The target is a DUF6036 domain-containing protein from Xanthomonadales.

Target sequence: MAFNLREIFRTLADAKVDYVVVGGLAVILHGYLRATADLDLAIGLSPDNARRGMASLAAIGLRPRLPVTLEDFADPAKRAEWRDNRNMLVFPLWDPSNPLRSIDVFIDEPIAFEQLFQNAVTKEVDGVPVRVASIPHLIEMKRRAGRARDIEDIDKLQQIFEAGSDE

Starting minibinder sequence: SKKFKKFEKQRKRYYELKKILEELGIIFFMIEDFNKVTEENVSEEYLKDFERALEQLEEILEEALQ

Predicted complex (target, then binder):
């Protein structure tokens, strides 16, 4: 498989970026049989961590879809402007040499990043440790989103959570 | 068994879609633990989940071709 998860997570680990995988990939990593093309990340939004996160992703070829800088993402005032004046919930990165490769980084999270990170679980992907949102946090995020497909994801996540508790 | 034959058709369809997506350079994620599926353990719930996953892969392909 020409899947570049190893490169993404290795570069984040090498730069000591605090992050948590959320969304569809997180659900898959908990054991749900489904497919997604999306990689959704929450990252710690302190200026230093946000700067390191963006720099490490740029080093492997990802670029913002918007005409903004890495420093802009690290600036809380810029993120607040994007959220409040442009209704942005995510900051999309893409690979200009392969536009079908993209990553969404959350600008604002319904769960505070420190809580998300403290409760994250570690999974292994292609030999690289990966921090993944807890099942309860994924369920909360999906309930707030309220999409029809999220109902099925919630049901399956609850089944996985209950199976792990009873076994 | 009818369930296992359905699984085999789904698995073949998966690898056909995977080949197309990889040739187009499309990144996707899905569990591939198909070697754990047997005539004895294949269930209707598993087949239903697999069919939904295949539909999601087809949607990924359709969006990429737009």
């Amino acid at each position: 498989m020409a899947f570049n998860l190893r490169e993404i997570f290795r570069t984040l680990a090498d730069a000591k970026v605090d992050y948590v995988v959320v969304g569809g990939l997180a659900v898959i990593l908990h054991g749900y049989l489904r497919a997604t093309a999306d990689l959704d990340l929450a990252i710690g939004l302190s200026p230093d961590n946000a700067r390191r996160g963006m720099a490490s992703l740029a080093a492997i070829g990802l670029r913002p879809r918007l005409p903004v800088t890495l420093e802009d993402f690290a600036d809380p005032a810029k993120r607040a402007e994007w959220r409040d004046n442009r209704n942005m919930l995510v900051f999309p990165l893409w690979d200009p040499s392969n536009p079908l490769r993209s990553i969404d980084v959350f600008i604002d999270e319904p769960i505070a990043f420190e809580q998300l990170f403290q409760n994250a679980v570690t999974k292994e992907v292609d030999g690289v440790p990966v921090r993944v949102a807890s099942i309860p946090h994924l369920i909360e995020m999906k309930r707030r989103a309220g999409r029809a497909r999220d109902i099925e994801d919630i049901d399956k996540l609850q089944q996985i959570f209950e199976a792990g508790s009873d076994e | 068994s009818k369930k296992f034959k359905k699984f085999e058709k789904q698995r073949k369809r998966y690898y056909e879609l995977k080949k197309i997506l990889e040739e187009l350079g499309i990144i996707f994620f899905m569990i591939e633990d198909f070697n754990k599926v047997t005539e004895e353990n294949v269930s209707e719930e598993y087949l239903k989940d697999f069919e939904r996953a295949l539909e999601q892969l087809e949607e990924i392909l359709e969006e990429a071709l737009q």

Every structure and effect described here is a model's prediction, plausible but not verified by experiment.

The first candidate makes three mutations in the binder: leucine 24 to valine, glutamate 32 to isoleucine and glutamine 56 to leucine. Leu24 and Glu32 only graze the target's Leu100 and Met1, respectively, while Gln56, on the binder's second helix, hydrogen-bonds to the backbone of target Ala35. Predicted affinity falls sharply relative to the starting design, which remains the parent sequence. The model cannot place this candidate reliably. Leucine cannot make Gln56's hydrogen bond, but any of the three mutations could be responsible.

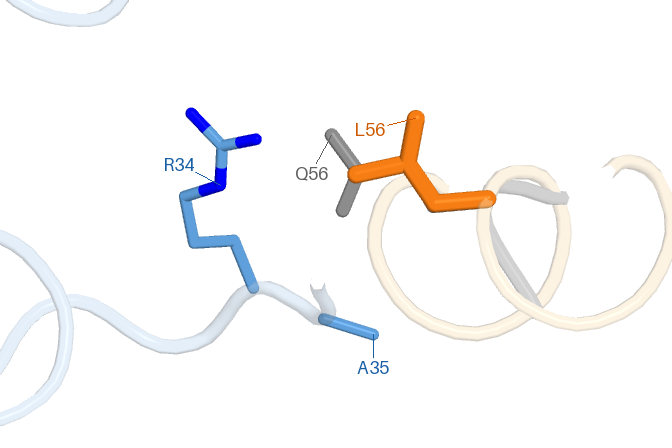
Glutamine 56 to leucine, overlaid on the parent's pose near target Arg34 and Ala35, with the old side chain gray, the new one orange and target residues blue. Here and below, any dashes link polar atoms that lie close in one sampled model; the text goes by what most predictions agree on, which may be fewer bonds.

Next come phenylalanine 28 to tyrosine, aspartate 49 to tyrosine and leucine 57 to methionine. Phe28 makes only glancing contacts, Asp49 touches target Leu33 and forms a salt bridge with target Lys156, and Leu57 rests on target Ala35. With these mutations, the binder is predicted to hold the target less tightly. Tyr49 lies against the target's Tyr32 and Lys156, but both the binder's salt bridges to that lysine, from Asp49 and Glu45, are gone. Those losses may contribute, as may Met57's looser contact with Ala35.

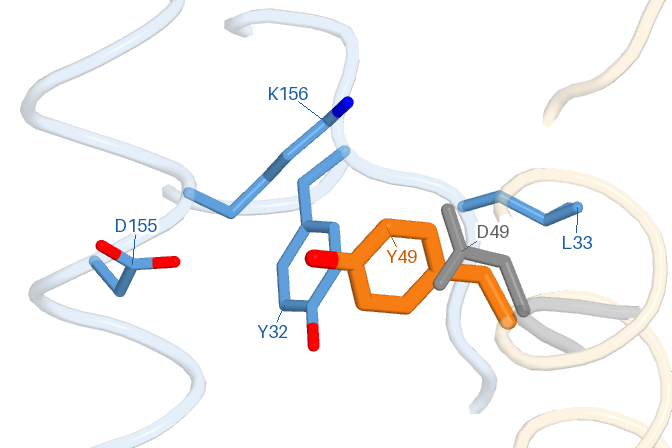
Aspartate 49 to tyrosine, with target Tyr32, Leu33, Asp155 and Lys156.

Aspartate 49 to tryptophan changes the same partner of target Lys156 on its own. Modelled binding trails that of the parent sequence by a wide margin. No dependable structure emerges, though trading a small acid for a bulky, neutral ring necessarily gives up the charge pair.

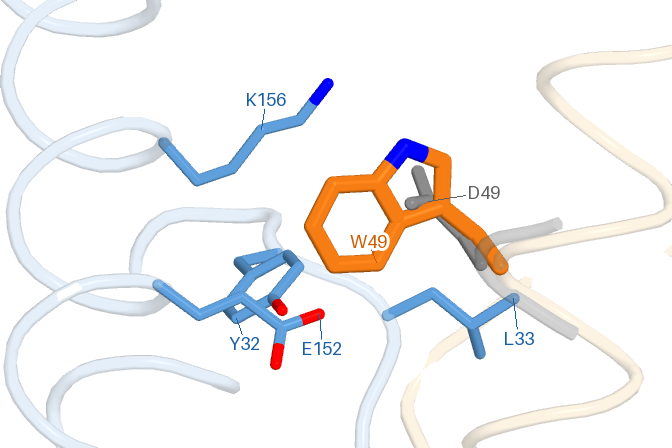
Aspartate 49 to tryptophan, with target Tyr32, Leu33, Glu152 and Lys156.

Three mutations in the binder's loop follow: isoleucine 27 to proline, methionine 30 to isoleucine and glutamate 39 to proline. Ile27 touches the target's Phe3 and Arg101, Met30 touches its Leu33 and Ala35, and Glu39 has no lasting contact. Predicted binding moves strongly upward, and this becomes the parent sequence. Pro27 adds target Leu100, which binder Ile26 largely releases, and Ile30 adds target Arg34. Pro39 stays out of the interface. The prolines may stiffen the loop in a useful shape, but the credit cannot be divided.

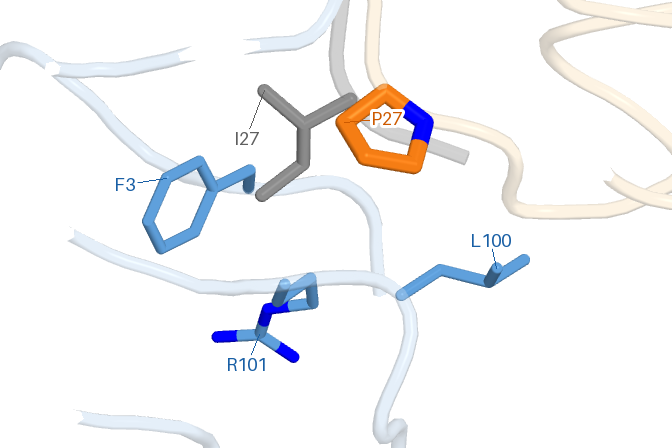
Isoleucine 27 to proline, with target Phe3, Leu100 and Arg101.

Aspartate 49 to asparagine arrives with alanine 64 to glycine. In the new parent, Asp49 pairs with target Lys156 and Ala64 touches target Leu100. Computed affinity is diminished. Neutral Asn49 merely brushes the lysine, Gly64 loses its contact, and binder Pro27 slips from target Arg101. Lost charge and lost packing are both plausible causes.

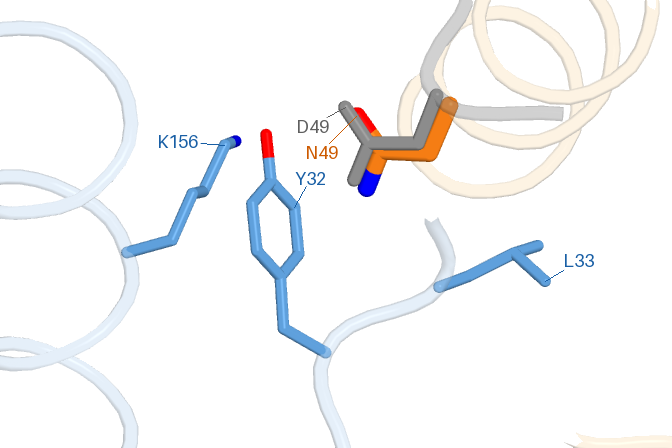
Aspartate 49 to asparagine, with target Tyr32, Leu33 and Lys156.

Another candidate combines isoleucine 30 to threonine, glutamate 45 to proline and phenylalanine 50 to leucine. Ile30 lies along target residues Leu33 to Ala35, Glu45 pairs with target Lys156, and Phe50 touches target Leu33. Affinity is estimated to be much lower than the parent's. Thr30 hydrogen-bonds to the backbone of target Arg34 but gives up Leu33, which Leu50 still reaches. Pro45 loses the salt bridge and may also disturb the helix.

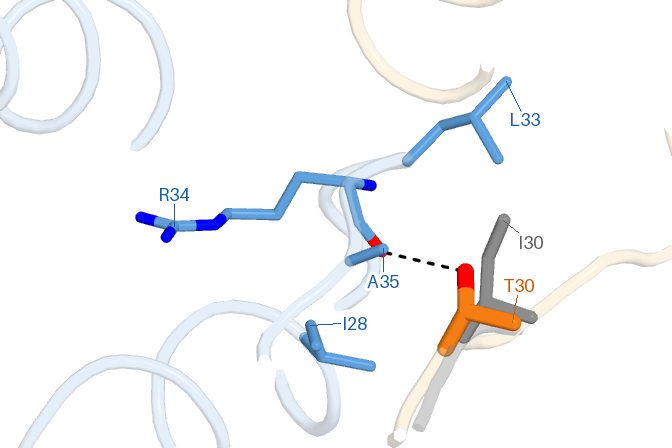
Isoleucine 30 to threonine, with target Ile28, Leu33, Arg34 and Ala35.

Isoleucine 26 to tryptophan enlarges a binder loop residue that only skims target Leu100. Predicted affinity decreases greatly. Trp26 makes fuller contact with Leu100, but neighboring Gly25 loses its backbone hydrogen bond to target Asn98, suggesting that the loop shifts to accommodate the ring.

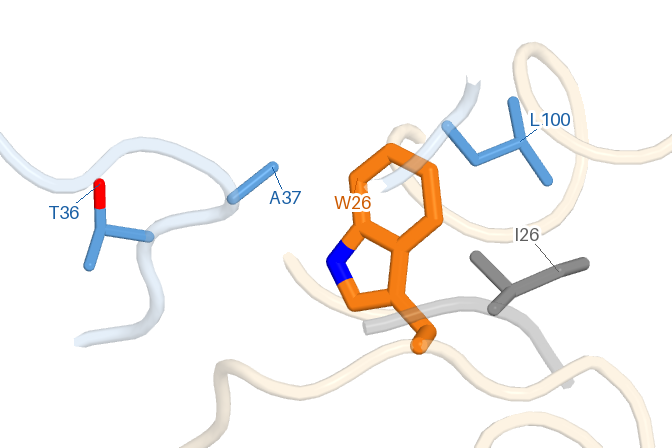
Isoleucine 26 to tryptophan, with target Thr36, Ala37 and Leu100.

Glutamine 56 to aspartate alters the binder side chain that hydrogen-bonds to the backbone of target Ala35. In the model, the binder now binds more tightly, and the mutation is carried forward. Asp56 keeps the hydrogen bond, settles against Ala35 and gains a salt bridge to target Arg149. A short acid probably suits this spot because it can serve the backbone and the arginine at once.

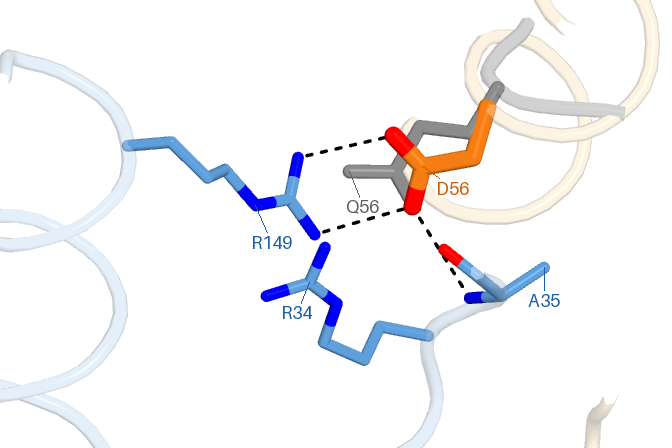
Glutamine 56 to aspartate, with target Arg34, Ala35 and Arg149.

Next door, leucine 57 to glycine removes a side chain that rests on target Ala35. Predicted binding lags far behind that of the parent sequence. Gly57 hardly reaches Ala35, binder Ile60 loses its contact there too, and several loop contacts rearrange. Glycine likely leaves a gap and makes the helix less stable.

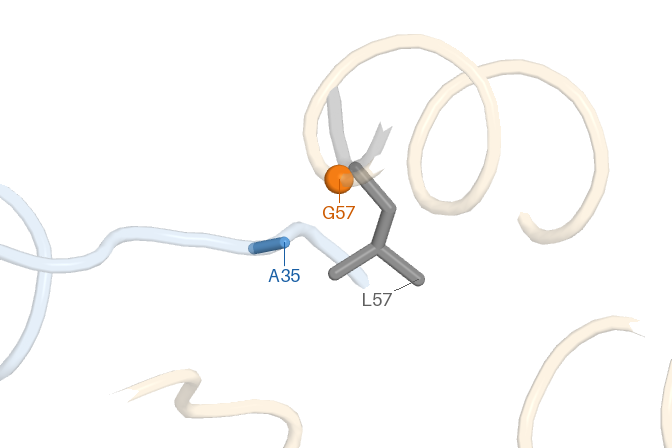
Leucine 57 to glycine, with target Ala35.

Glycine 25 to serine is paired with isoleucine 30 to leucine. Gly25 makes the backbone hydrogen bond to target Asn98, and Ile30 contacts the target's Leu33, Arg34 and Ala35. The predicted direction for binding is upward, and both mutations join the parent sequence. Ser25 and Leu30 keep the same partners, while binder Glu32 gains target Leu33 and binder Ile31 loses target Leu29. These contacts do not clearly explain the gain or reveal which mutation matters.

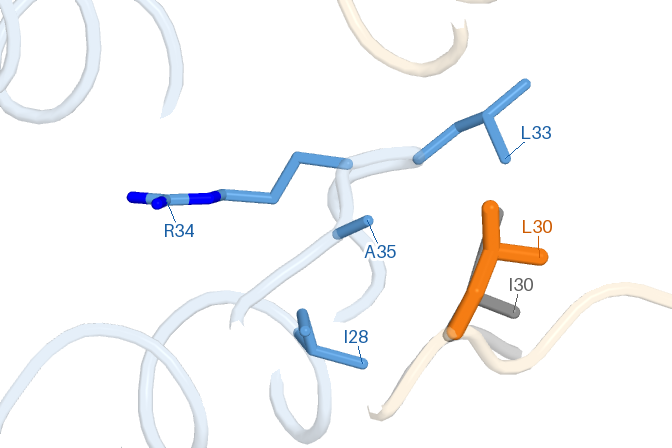
Isoleucine 30 to leucine, with target Ile28, Leu33, Arg34 and Ala35.

Phenylalanine 29 to lysine replaces a binder ring nestled among the target's Phe3, Leu5, Thr36, Ala37 and Asp38. Expected affinity is greatly diminished. Lys29 preserves this position's backbone hydrogen bond with Thr36 and even finds a salt bridge to target Asp126, but most of the ring's contacts vanish. The new charge pair apparently cannot replace aromatic packing in this partly hydrophobic site.

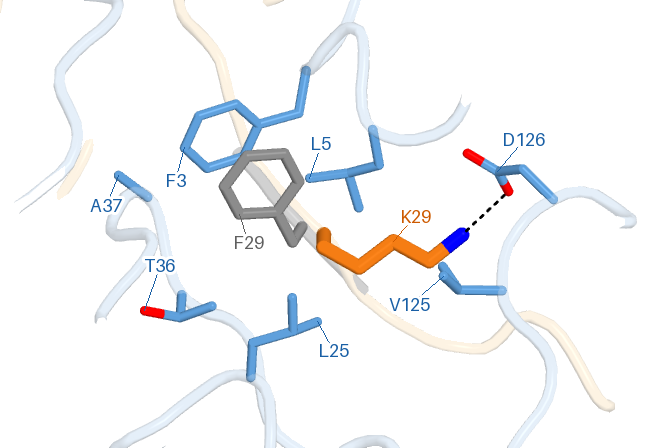
Phenylalanine 29 to lysine, with target Phe3, Leu5, Leu25, Thr36 and Asp126.

Isoleucine 26 to leucine, isoleucine 31 to leucine and aspartate 56 to tryptophan come together. The isoleucines touch target Leu100 and Ile28, respectively, and Asp56 holds target Ala35 and Arg149. Affinity is estimated to be far below the parent's. Both leucines keep those contacts, whereas Trp56 lies against the target without aspartate's hydrogen bond or salt bridge. That makes it the likeliest culprit, although it is not tested alone and binder Glu59 picks up a bridge to Arg149.

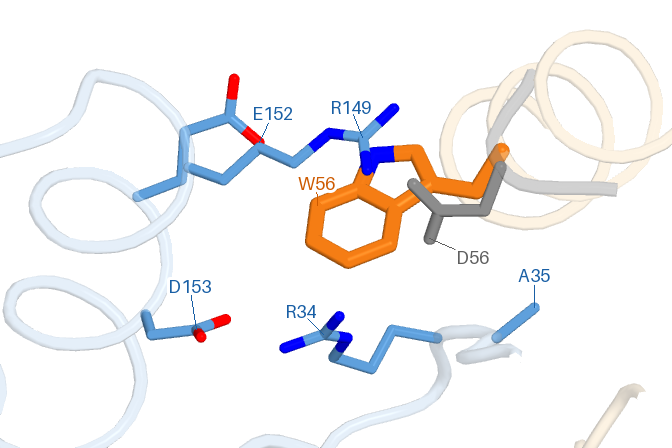
Aspartate 56 to tryptophan, with target Arg34, Ala35 and Arg149.

Phenylalanine 50 to leucine now appears alone, changing a binder contact with target Leu33. Predicted affinity roughly matches that of the parent sequence, which is kept. Leu50 still touches Leu33, although binder Leu30 and Glu32 no longer do. The ring seems dispensable, which hints that the earlier drop involving this mutation came from Thr30 or Pro45.

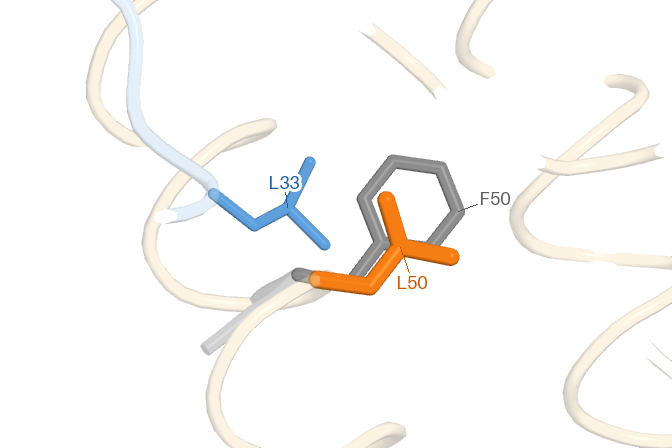
Phenylalanine 50 to leucine, with target Leu33.

Isoleucine 60 to leucine reshapes a helix residue spanning the target's Ala35, Thr36 and Ala37. With this mutation, the binder is expected to bind less tightly. Leu60 reaches only Ala37, so the position of the side chain's branch seems to matter even when size is unchanged.

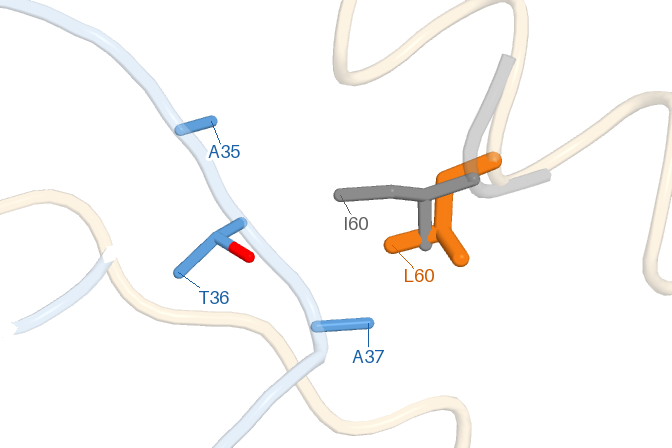
Isoleucine 60 to leucine, with target Ala35, Thr36 and Ala37.

Leucine 30 to arginine puts a charge where the binder's loop meets target Leu33, Arg34 and Ala35. Computed binding falls far short of the parent's. Arg30 makes only faint contacts, probably because a long, positive side chain fits poorly on a mostly nonpolar patch beside another arginine.

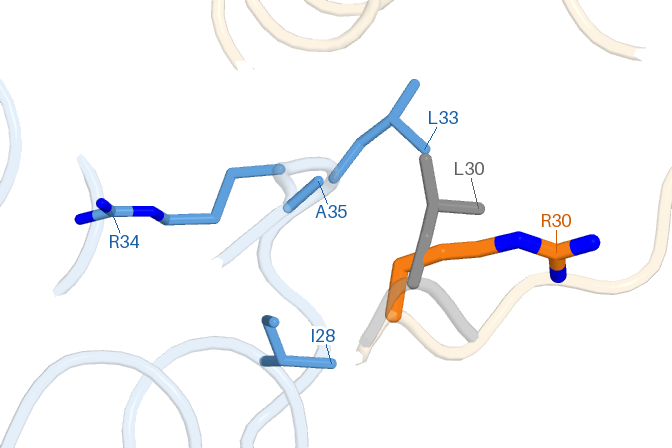
Leucine 30 to arginine, with target Ile28, Leu33, Arg34 and Ala35.

Proline 27 to serine changes a loop residue that sits against target Leu100 and Arg101. Predicted binding moves downward. Ser27 leaves both, instead touching target Ala2 and hydrogen-bonding to the backbone of target Phe3. That exchange apparently does not make up for proline's packing or rigidity.

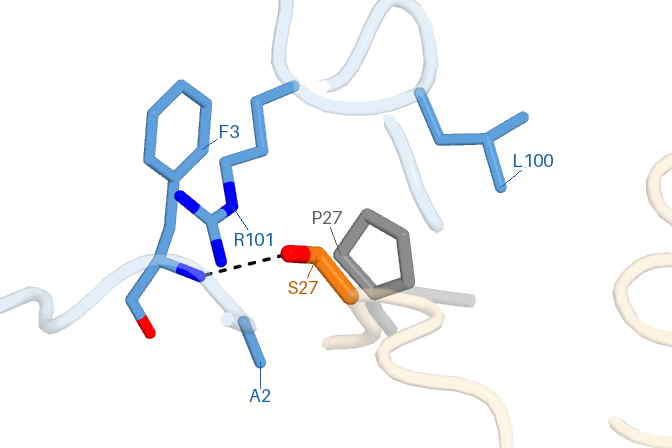
Proline 27 to serine, with target Ala2, Phe3, Leu100 and Arg101.

Phenylalanine 29 to tyrosine and aspartate 49 to glutamate alter the ring beside target Phe3 and Leu5 and the acid paired with target Lys156. Modelled affinity is about retained, and the parent sequence stays. Tyr29 reproduces the ring's contacts, while Glu49 keeps the salt bridge and adds contacts with target Tyr32 and Leu33, including a hydrogen bond to the latter's backbone. Preserving the ring and the charge seems sufficient, though opposing effects could be cancelling.

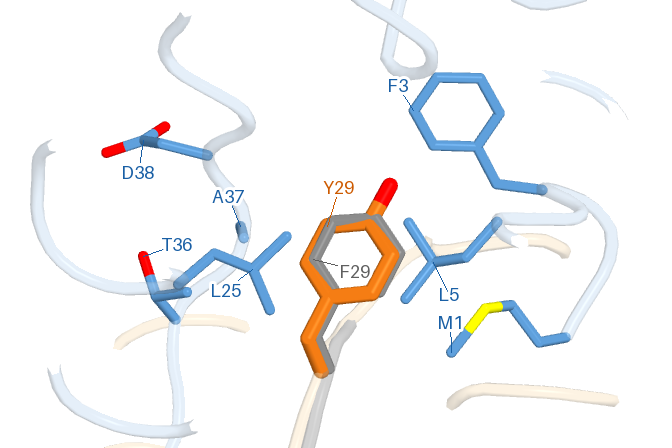
Phenylalanine 29 to tyrosine, with target Phe3, Leu5, Thr36, Ala37 and Asp38.

Aspartate 56 to histidine swaps the binder acid that links target Ala35 and Arg149. Affinity is estimated to be much lower than the parent's. His56 keeps both the hydrogen bond and the packing with Ala35 but loses the salt bridge, which points to the value of a negative charge here.

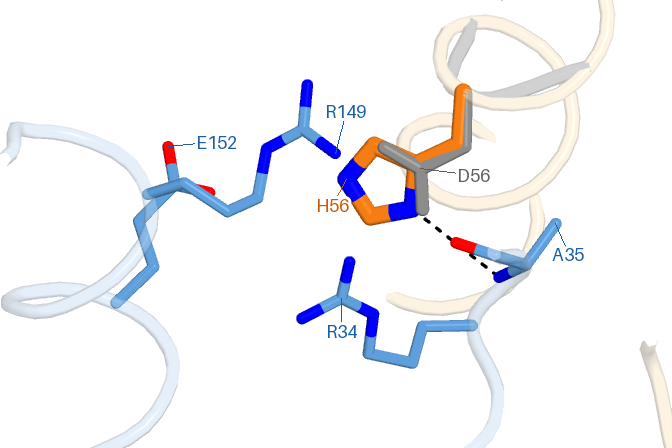
Aspartate 56 to histidine, with target Arg34, Ala35, Arg149 and Glu152.

Alanine 53 to serine is combined with isoleucine 60 to leucine. Ala53 sits against target Leu33 and Arg34, and Ile60 covers target Ala35 to Ala37. Predicted affinity decreases steeply. Ser53 hydrogen-bonds to the backbone of Leu33, but Leu60 again reaches only Ala37, and binder Asp56 loses its hold on Ala35. Because Leu60 alone costs less, the serine probably adds to the damage, perhaps by nudging the helix.

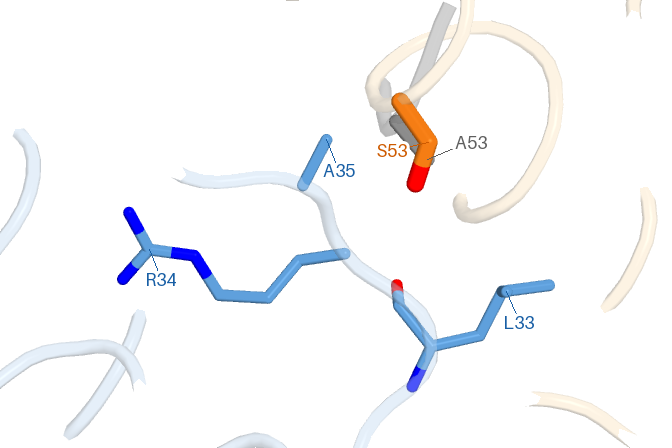
Alanine 53 to serine, with target Leu33, Arg34 and Ala35.

The best design overall carries glycine 25 to serine, isoleucine 27 to proline, methionine 30 to leucine, glutamate 39 to proline and glutamine 56 to aspartate. It is predicted to bind far better than the starting design, with a confidently modelled interface.

Final sequence: SKKFKKFEKQRKRYYELKKILEELSIPFFLIEDFNKVTPENVSEEYLKDFERALEDLEEILEEALQ

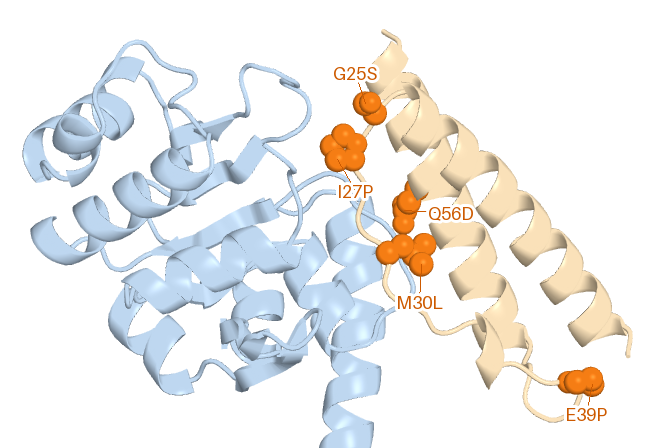
The final complex, with the target pale blue, the binder pale orange and side chains that differ from the start as orange spheres.

The predictions favor a binder that grips the target's loop from Leu33 to Asp38 with both its own loop and its second helix. In the binder's loop, that means an aromatic ring at 29, a hydrophobic side chain such as leucine at 30 and proline at 27, along with backbone hydrogen bonds from positions 25 and 29 to target Asn98 and Thr36. On the helix, they favor aspartate at 56 for target Ala35 and Arg149, and acids at 49 and probably 45 for target Lys156. Binder Ala53, Leu57 and Ile60 supply close nonpolar packing, while position 50 accepts phenylalanine or leucine.

The predictions argue against tryptophan at binder positions 26 or 49, positive charges at 29 or 30, glycine at 57, and giving up the acids at 49 or 56. In these models, a new hydrogen bond or salt bridge tends to help only when the existing packing survives.